# Fitting a minibinder to molybdopterin synthase

A binder for this site on the catalytic subunit of bacterial molybdopterin synthase faced a mixed surface. A tyrosine, a methionine, a proline and a tryptophan lay among glutamates and lysines. The chemical problem was to cover the greasy groups while leaving their charged neighbours either a partner or access to water.

The target sequence: MATVGMDFCELTTGPINVNLVARRVVPPECGATVTLDGYARRFTKVKTTGEIRETLYLEYEAYEGMALKEMRKLIDAAHSKFEISNIGIVHRTGKLEIGETSVVISVAAPHRKDAFAACEWLIKELKQTVPIWKKEVYADGEAWSEGEAAS

The starting binder, 87 residues long: GLSPEEREKRIEKFLDKIVEFMKEKGVSEETRRKIKRRLKAFIQWFLENPGDEDFDKAARKMLRRYLDPELAEEIMKKVEEFLKEFQ

Backbone model:
């Protein structure tokens, strides 16, 4: 037990190891871990029309310095709002194929209710403040969408 | 220079003007709220990292995700003018 769980946030161009993110947040006293694995899906329902579009792949861009700073701010804010131990956030940038993980948020906490609440709050806030943008490339065109870091 | 509290007050005053401008242009309340939050974070980032050559491009990209290009450019010019007053 030489390694203690820790807060962290990262941007990466390579595949995300979801299990490794979850393992990095676990302190010895942790009672629960909740992990959100956001990944590219093939079909997207357009909210305004109900139209289903087939996604071929995604591309993510980030304003990297600011994105990391904003993710750190969210981690700090979550510690203030919830009884949690550690948070890991990893977001991928660049091209993603369908089924690949774009974002992982793992929250370790003494009690599962706090881990669930914080994880949901974090993904919602990340979508609203972190400068990461998703381009969806469809079978019949492409569009940049408002960044929900988790697809 | 300005205290963190005075800086925050100036930023909020400016953002309120931007929100009113967007309201006059017909931008929905939901979109105005989203833009205000994101623009505040961008401005704070710039003030902590002056001279970042990518700021203008990134901020314009953010605004264009919500707004047509003409309105996004109008707002970005107001942001650029505001930031010059801090420098």

All structures and outcomes here were computed, with a prediction standing in for any laboratory measurement. Each mutant was made from, and compared with, the best binder so far, called the working design.

## Mutant 1

Binder Trp45 went to Tyr and Asp54 to Gln. The tryptophan had hydrogen-bonded to target Tyr63 and rested against Tyr63, Gly65, Met66 and Lys69, while the aspartate only grazed Tyr63. The pair was predicted to stabilize binding and was carried forward.

Tyr45 covered the same four residues without the hydrogen bond, and Gln54 settled against target Tyr63. That bond seemed dispensable, though either mutation could have supplied the gain.

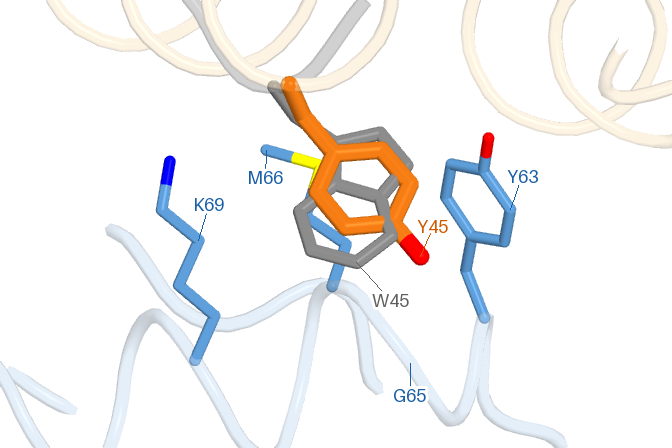
Trp45 to Tyr beside target Tyr63, Gly65, Met66 and Lys69, with the old side chain gray, the new one orange and target residues blue. Throughout, dashed lines are the polar contacts of just the one model drawn; some don't hold up in repeat predictions, and the text doesn't count them.

## Mutant 2

Ala58 to Met lengthened a side chain on the binder's third helix that touched target Tyr63. It yielded a binder expected to grip about as firmly as the working design, which stayed in place. Methionine also reached target Trp133, but its flexibility may have offset the added contact.

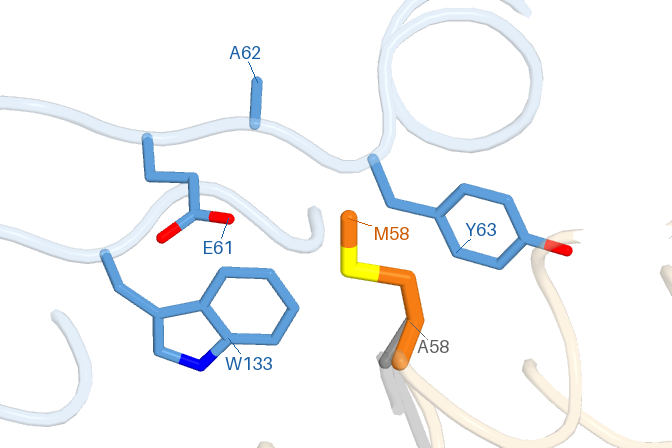
Ala58 to Met, with target Glu61, Ala62, Tyr63 and Trp133.

## Mutant 3

Arg37 to Lys came with Phe55 to Lys. The arginine, on the binder's second helix, had formed a salt bridge with target Glu125 and touched Thr129; the phenylalanine scarcely met target Tyr63. Modelled in the complex, this was seemingly a weaker binder.

Lys37 kept the bridge and added a hydrogen bond to target Gln128, while binder Gln54 lost its packing against Tyr63. Putting a charge at hydrophobic position 55 may have been the cost.

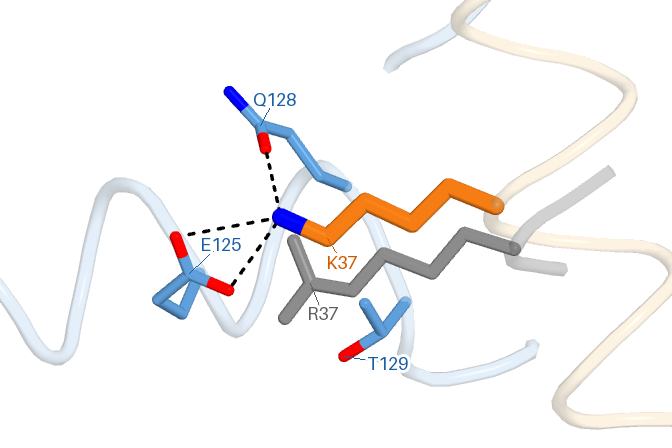
Arg37 to Lys, with target Glu125, Gln128 and Thr129.

## Mutant 4

Arg37 to Val replaced the partner of target Glu125, and Asp52 to Gly replaced a loop residue hydrogen-bonded to target Tyr63. The computed effect on binding was destabilizing. Neither new residue held a steady contact with the target, so either lost polar interaction could have been responsible.

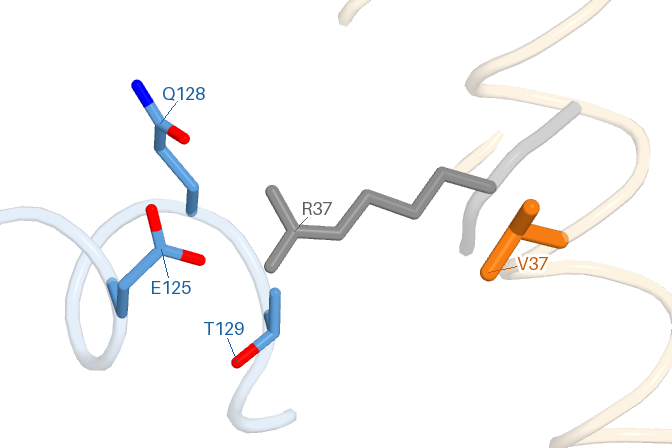
Arg37 to Val, with target Glu125, Gln128 and Thr129.

## Mutant 5

Phe42 to Ile was paired with Phe55 to Tyr. From the second helix, Phe42 had pressed against target Tyr63, Met66 and Pro131, whereas Phe55 only brushed Tyr63. The resulting binder was predicted to grip far less firmly.

Ile42 reached only target Met66, and Tyr55 remained marginal. The smaller side chain at 42 probably left the hydrophobic patch poorly covered.

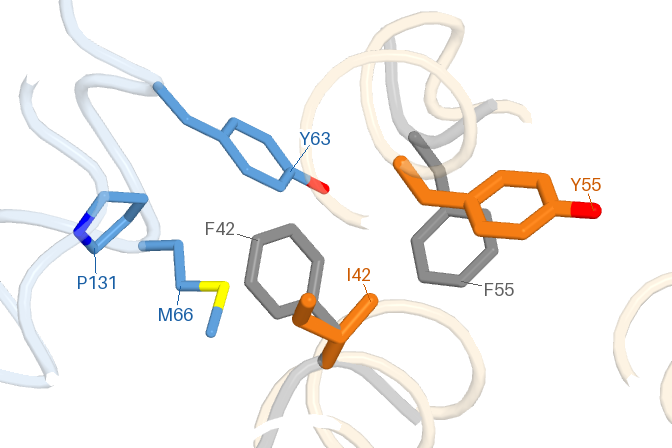
Phe42 to Ile and Phe55 to Tyr, with target Tyr63, Met66 and Pro131.

## Mutant 6

Phe42 to Ile was then made alone, again removing the ring that lay on target Tyr63, Met66 and Pro131. In the model, it looked a much weaker binder.

Isoleucine kept the first two contacts, and new ones elsewhere did not compensate. This mutation sufficed for a large loss, suggesting that a branched aliphatic group could not replace a broad aromatic face here.

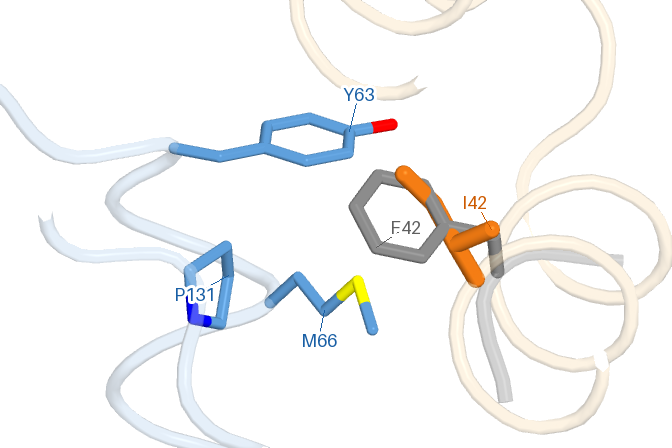
Phe42 to Ile, with target Tyr63, Met66 and Pro131.

## Mutant 7

Binder Arg38 went to His and Lys61 to Val. The arginine had hydrogen-bonded to the backbone of target Gln128; the lysine had paired with target Glu61 and leaned on Trp133. The prediction was that binding was destabilized.

His38 preserved the backbone bond and Val61 still met Trp133, but the salt bridge was gone. Removing two positive charges near an acidic surface was a plausible cause.

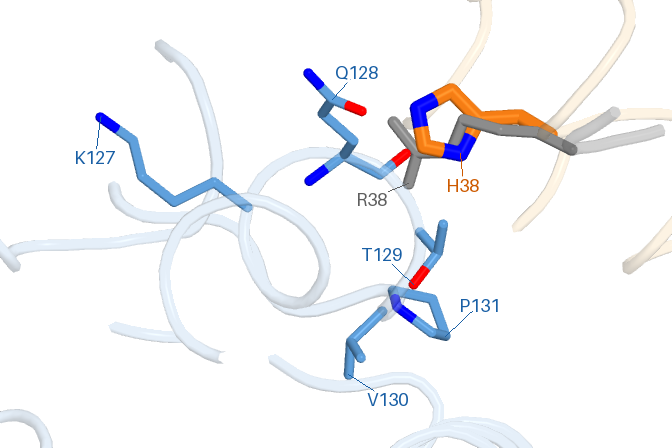
Arg38 to His, with target Lys127 through Pro131.

## Mutant 8

Ala58 to Ile added bulk where the binder met target Tyr63, giving a looser predicted grip. Isoleucine gained target Trp133, but binder Lys61 lost that same contact and Gln54 no longer nestled against Tyr63. Branching close to the backbone may have crowded its neighbours.

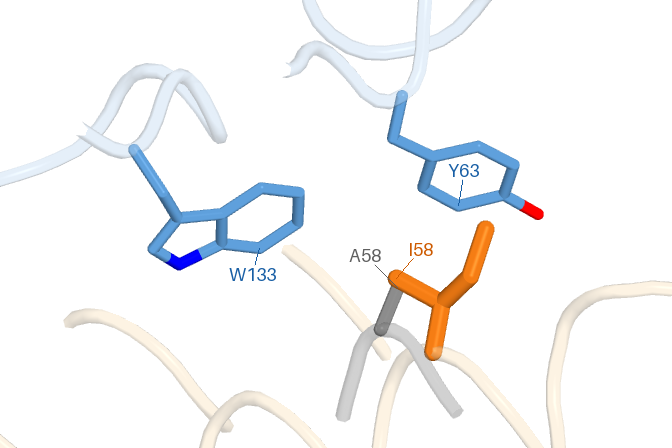
Ala58 to Ile, with target Tyr63 and Trp133.

## Mutant 9

Phe55 to Leu altered a binder residue that made only glancing contact with target Tyr63. As modelled, the mutant appeared far weaker, and it could not be placed reliably on the target. The contacts did not explain this; perhaps the ring supported the binder's own fold.

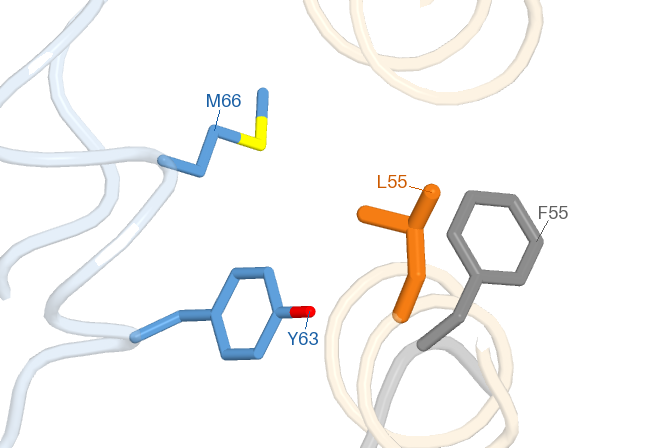
Phe55 to Leu, with target Tyr63 and Met66.

## Mutant 10

Arg38 to Phe replaced a hydrogen-bond donor to the backbone of target Gln128, and Phe55 to Glu replaced the ring near target Tyr63. Together they were computed to be strongly destabilizing for binding.

The binder's position was too uncertain to read new contacts. Losing Phe55 may have been enough, as in the previous mutant, so the effect of Phe38 remained unknown.

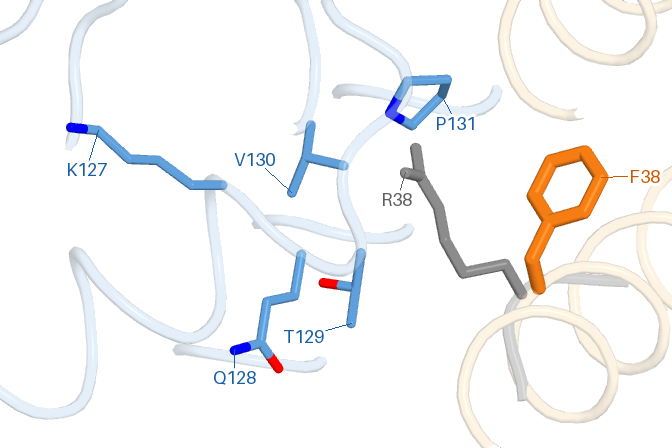
Arg38 to Phe, overlaid on the earlier design's pose, with target Lys127 through Pro131.

## Mutant 11

Ala58 to Tyr put a ring where a methyl group had touched target Tyr63. It yielded a binder predicted to hold on more firmly, which became the working design.

Tyr58 lay against target Glu61, Ala62, Tyr63 and Trp133 and hydrogen-bonded to Glu61. Binder Lys57 gained a salt bridge to that glutamate too, although Gln54 eased away from Tyr63. Tyrosine probably suited this spot by offering a flat face to the aromatics and a hydroxyl to the acid.

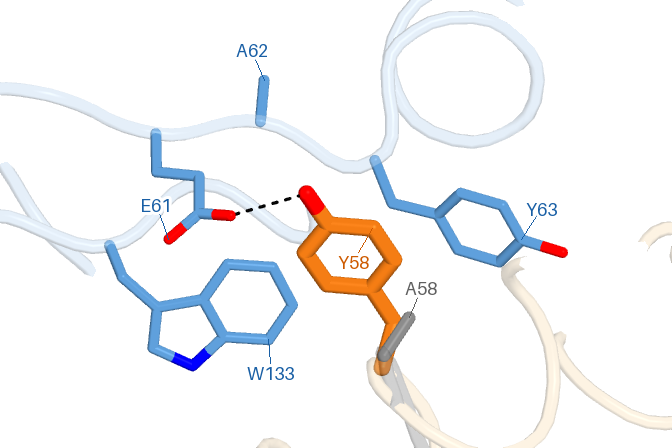
Ala58 to Tyr, with target Glu61, Ala62, Tyr63 and Trp133.

## Mutant 12

Tyr45 to Gln came with Glu48 to Arg. The tyrosine had covered target Tyr63, Gly65, Met66 and Lys69, and the glutamate had formed a salt bridge with Lys69. The modelled complex suggested a much weaker binder.

Gln45 lost target Gly65 and Lys69, while Arg48 set a positive charge beside that lysine. Reduced packing and repulsion could both have contributed.

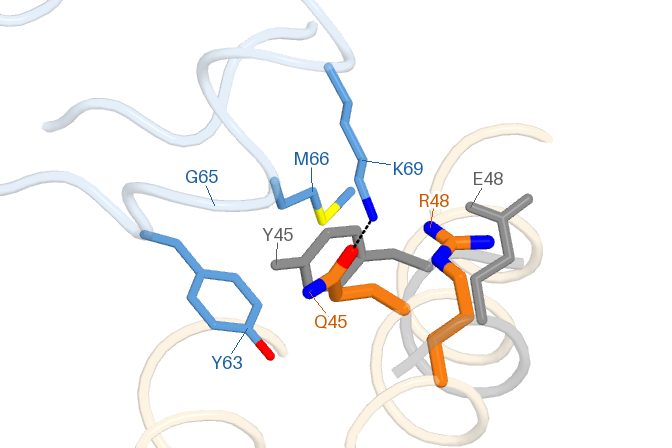
Tyr45 to Gln and Glu48 to Arg, with target Tyr63, Gly65, Met66 and Lys69.

## Mutant 13

Binder Lys61 to Arg exchanged the cation that paired with target Glu61 and touched Trp133. The predicted verdict was neutral, and lysine stayed. Arginine made both contacts, so either long, positive side chain apparently served.

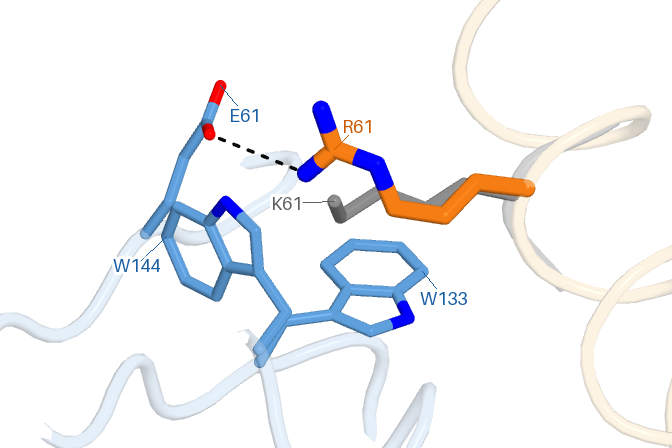
Lys61 to Arg, with target Glu61, Trp133 and Trp144.

## Mutant 14

Asp52 to Val changed the loop side chain that hydrogen-bonded to target Tyr63. The expected grip was about as firm as before, and the mutation was not kept.

Valine hardly reached Tyr63, but the backbone of binder Glu53 and Phe55 now hydrogen-bonded to it, possibly making up the difference.

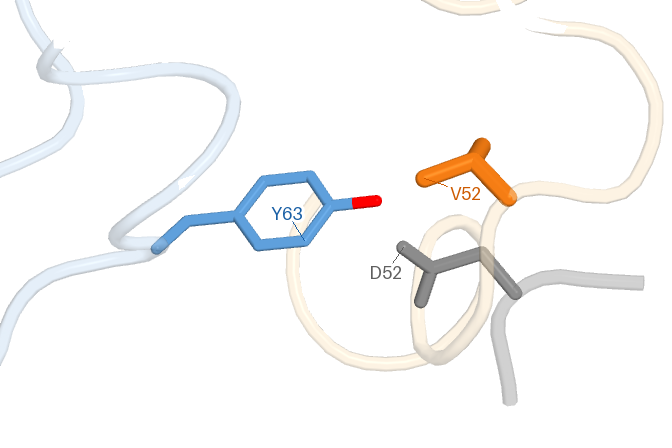
Asp52 to Val, with target Tyr63.

## Mutant 15

Binder Phe42 went to Tyr and Arg65 to Leu. The phenylalanine had sat on target Tyr63, Met66 and Pro131, and the third-helix arginine on Trp133. Once modelled, the mutant seemed no different as a binder and was set aside.

Tyr42 lost target Pro131. Leu65 shifted to target Glu146, which also gained a salt bridge from binder Arg38 and a hydrogen bond from binder Tyr66. Gains and losses may have cancelled.

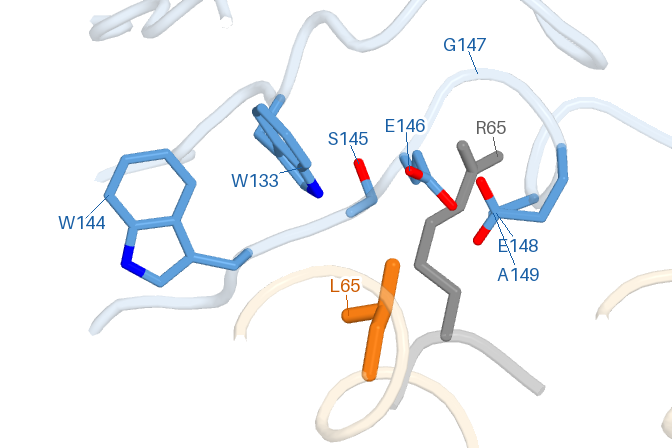
Arg65 to Leu, with target Trp133 and Trp144 through Ala149.

## Mutant 16

Gln54 to Asn accompanied Tyr58 to Leu. The glutamine now only skimmed target Tyr63, while the tyrosine spanned target Glu61, Ala62, Tyr63 and Trp133. The pair was predicted to destabilize binding greatly.

Asn54 stayed peripheral. Leu58 retained the two aromatic contacts, but target Glu61 lost both the hydrogen bond and its bridge to binder Lys57, making position 58 the likelier cause.

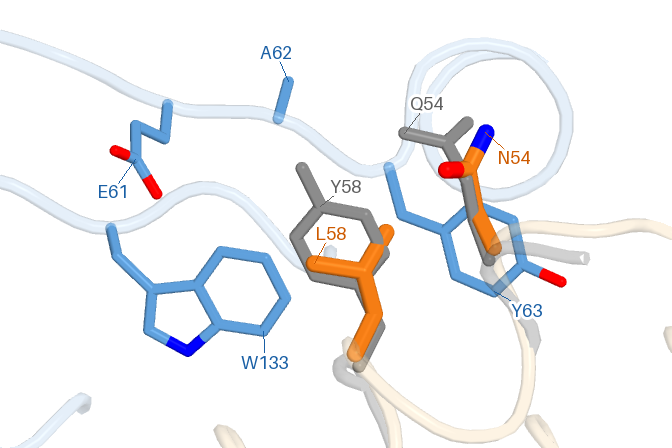
Tyr58 to Leu and Gln54 to Asn, with target Glu61, Ala62, Tyr63 and Trp133.

## Mutant 17

Binder Arg65 to Leu returned, this time with Tyr66 to Phe. The arginine had touched target Trp133, and the tyrosine had no lasting target contact. This produced a firmer computed grip, and both mutations joined the working design.

Leu65 lay along the target strand at Trp144, Ser145 and Glu146, and Phe66 also met Glu146. Binder Arg38 formed a salt bridge to that glutamate, and Phe42 reached target Trp133. Better packing along the strand was a likely reason, but neither mutation was tested alone.

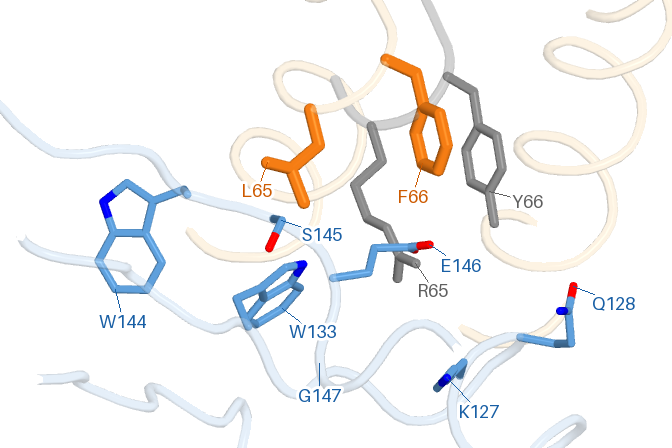
Arg65 to Leu and Tyr66 to Phe, with target residues including Trp133, Trp144, Ser145 and Glu146.

## Mutant 18

Tyr58 to Ile replaced the binder ring that linked target Glu61, Ala62, Tyr63 and Trp133. The model pointed to a far weaker binder.

Ile58 touched only the two aromatics, binder Lys57 lost its salt bridge, and binder Lys61 left target Trp133. This single change supported the idea that tyrosine's shape and hydroxyl organized several contacts at once.

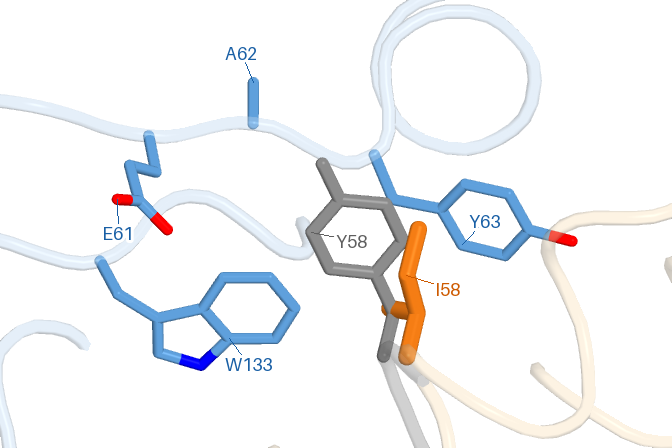
Tyr58 to Ile, with target Glu61, Ala62, Tyr63 and Trp133.

## Mutant 19

Tyr58 to Ile was combined with Leu65 to Val, changing a hydrogen-bond partner of target Glu61 and the residue lying along target Trp144 to Glu146. The predicted effect was severely destabilizing for binding.

Ile58 again missed target Glu61 and Ala62, and the shorter Val65 reached only Ser145. Since Ile58 alone had caused a large loss, valine's share was unclear.

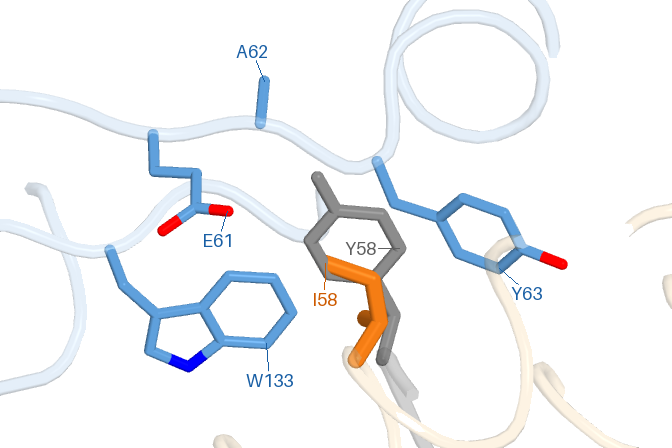
Tyr58 to Ile beside target Glu61, Ala62, Tyr63 and Trp133.

## What this target wants from a binder

The best design was mutant 17, predicted to bind far better than the start. It carried Trp45 to Tyr, Asp54 to Gln, Ala58 to Tyr, Arg65 to Leu and Tyr66 to Phe, and its interface was modelled with confidence.

Its sequence: GLSPEEREKRIEKFLDKIVEFMKEKGVSEETRRKIKRRLKAFIQYFLENPGDEQFDKYARKMLRLFLDPELAEEIMKKVEEFLKEFQ

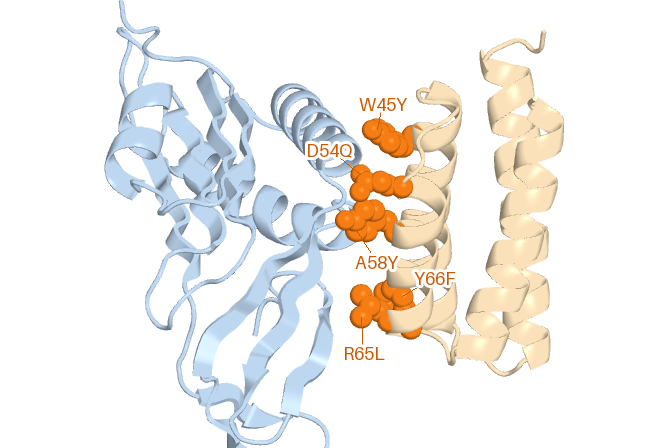
The final complex, with the target pale blue, the binder pale orange and side chains that differ from the start as orange spheres.

The predictions favored aromatic rings at binder positions 42, 45 and 58, gathered around target Tyr63. The clearest gain came from tyrosine at 58, which also reached target Trp133 and hydrogen-bonded to Glu61. Binder Leu65 and Phe66, as a pair, extended the packing along the target strand bearing Glu146.

Around this centre, the favored design matched charges: binder Arg37 with target Glu125, Arg38 with Glu146, Glu48 with Lys69, and Lys57 and Lys61 with Glu61. Binder position 61 accepted arginine, and 52 tolerated valine.

The predictions argued against isoleucine at 42 or 58 and, from paired mutations only, against stripping salt bridges or placing a cation beside target Lys69. They also favored keeping binder Phe55, however little of the target it touched.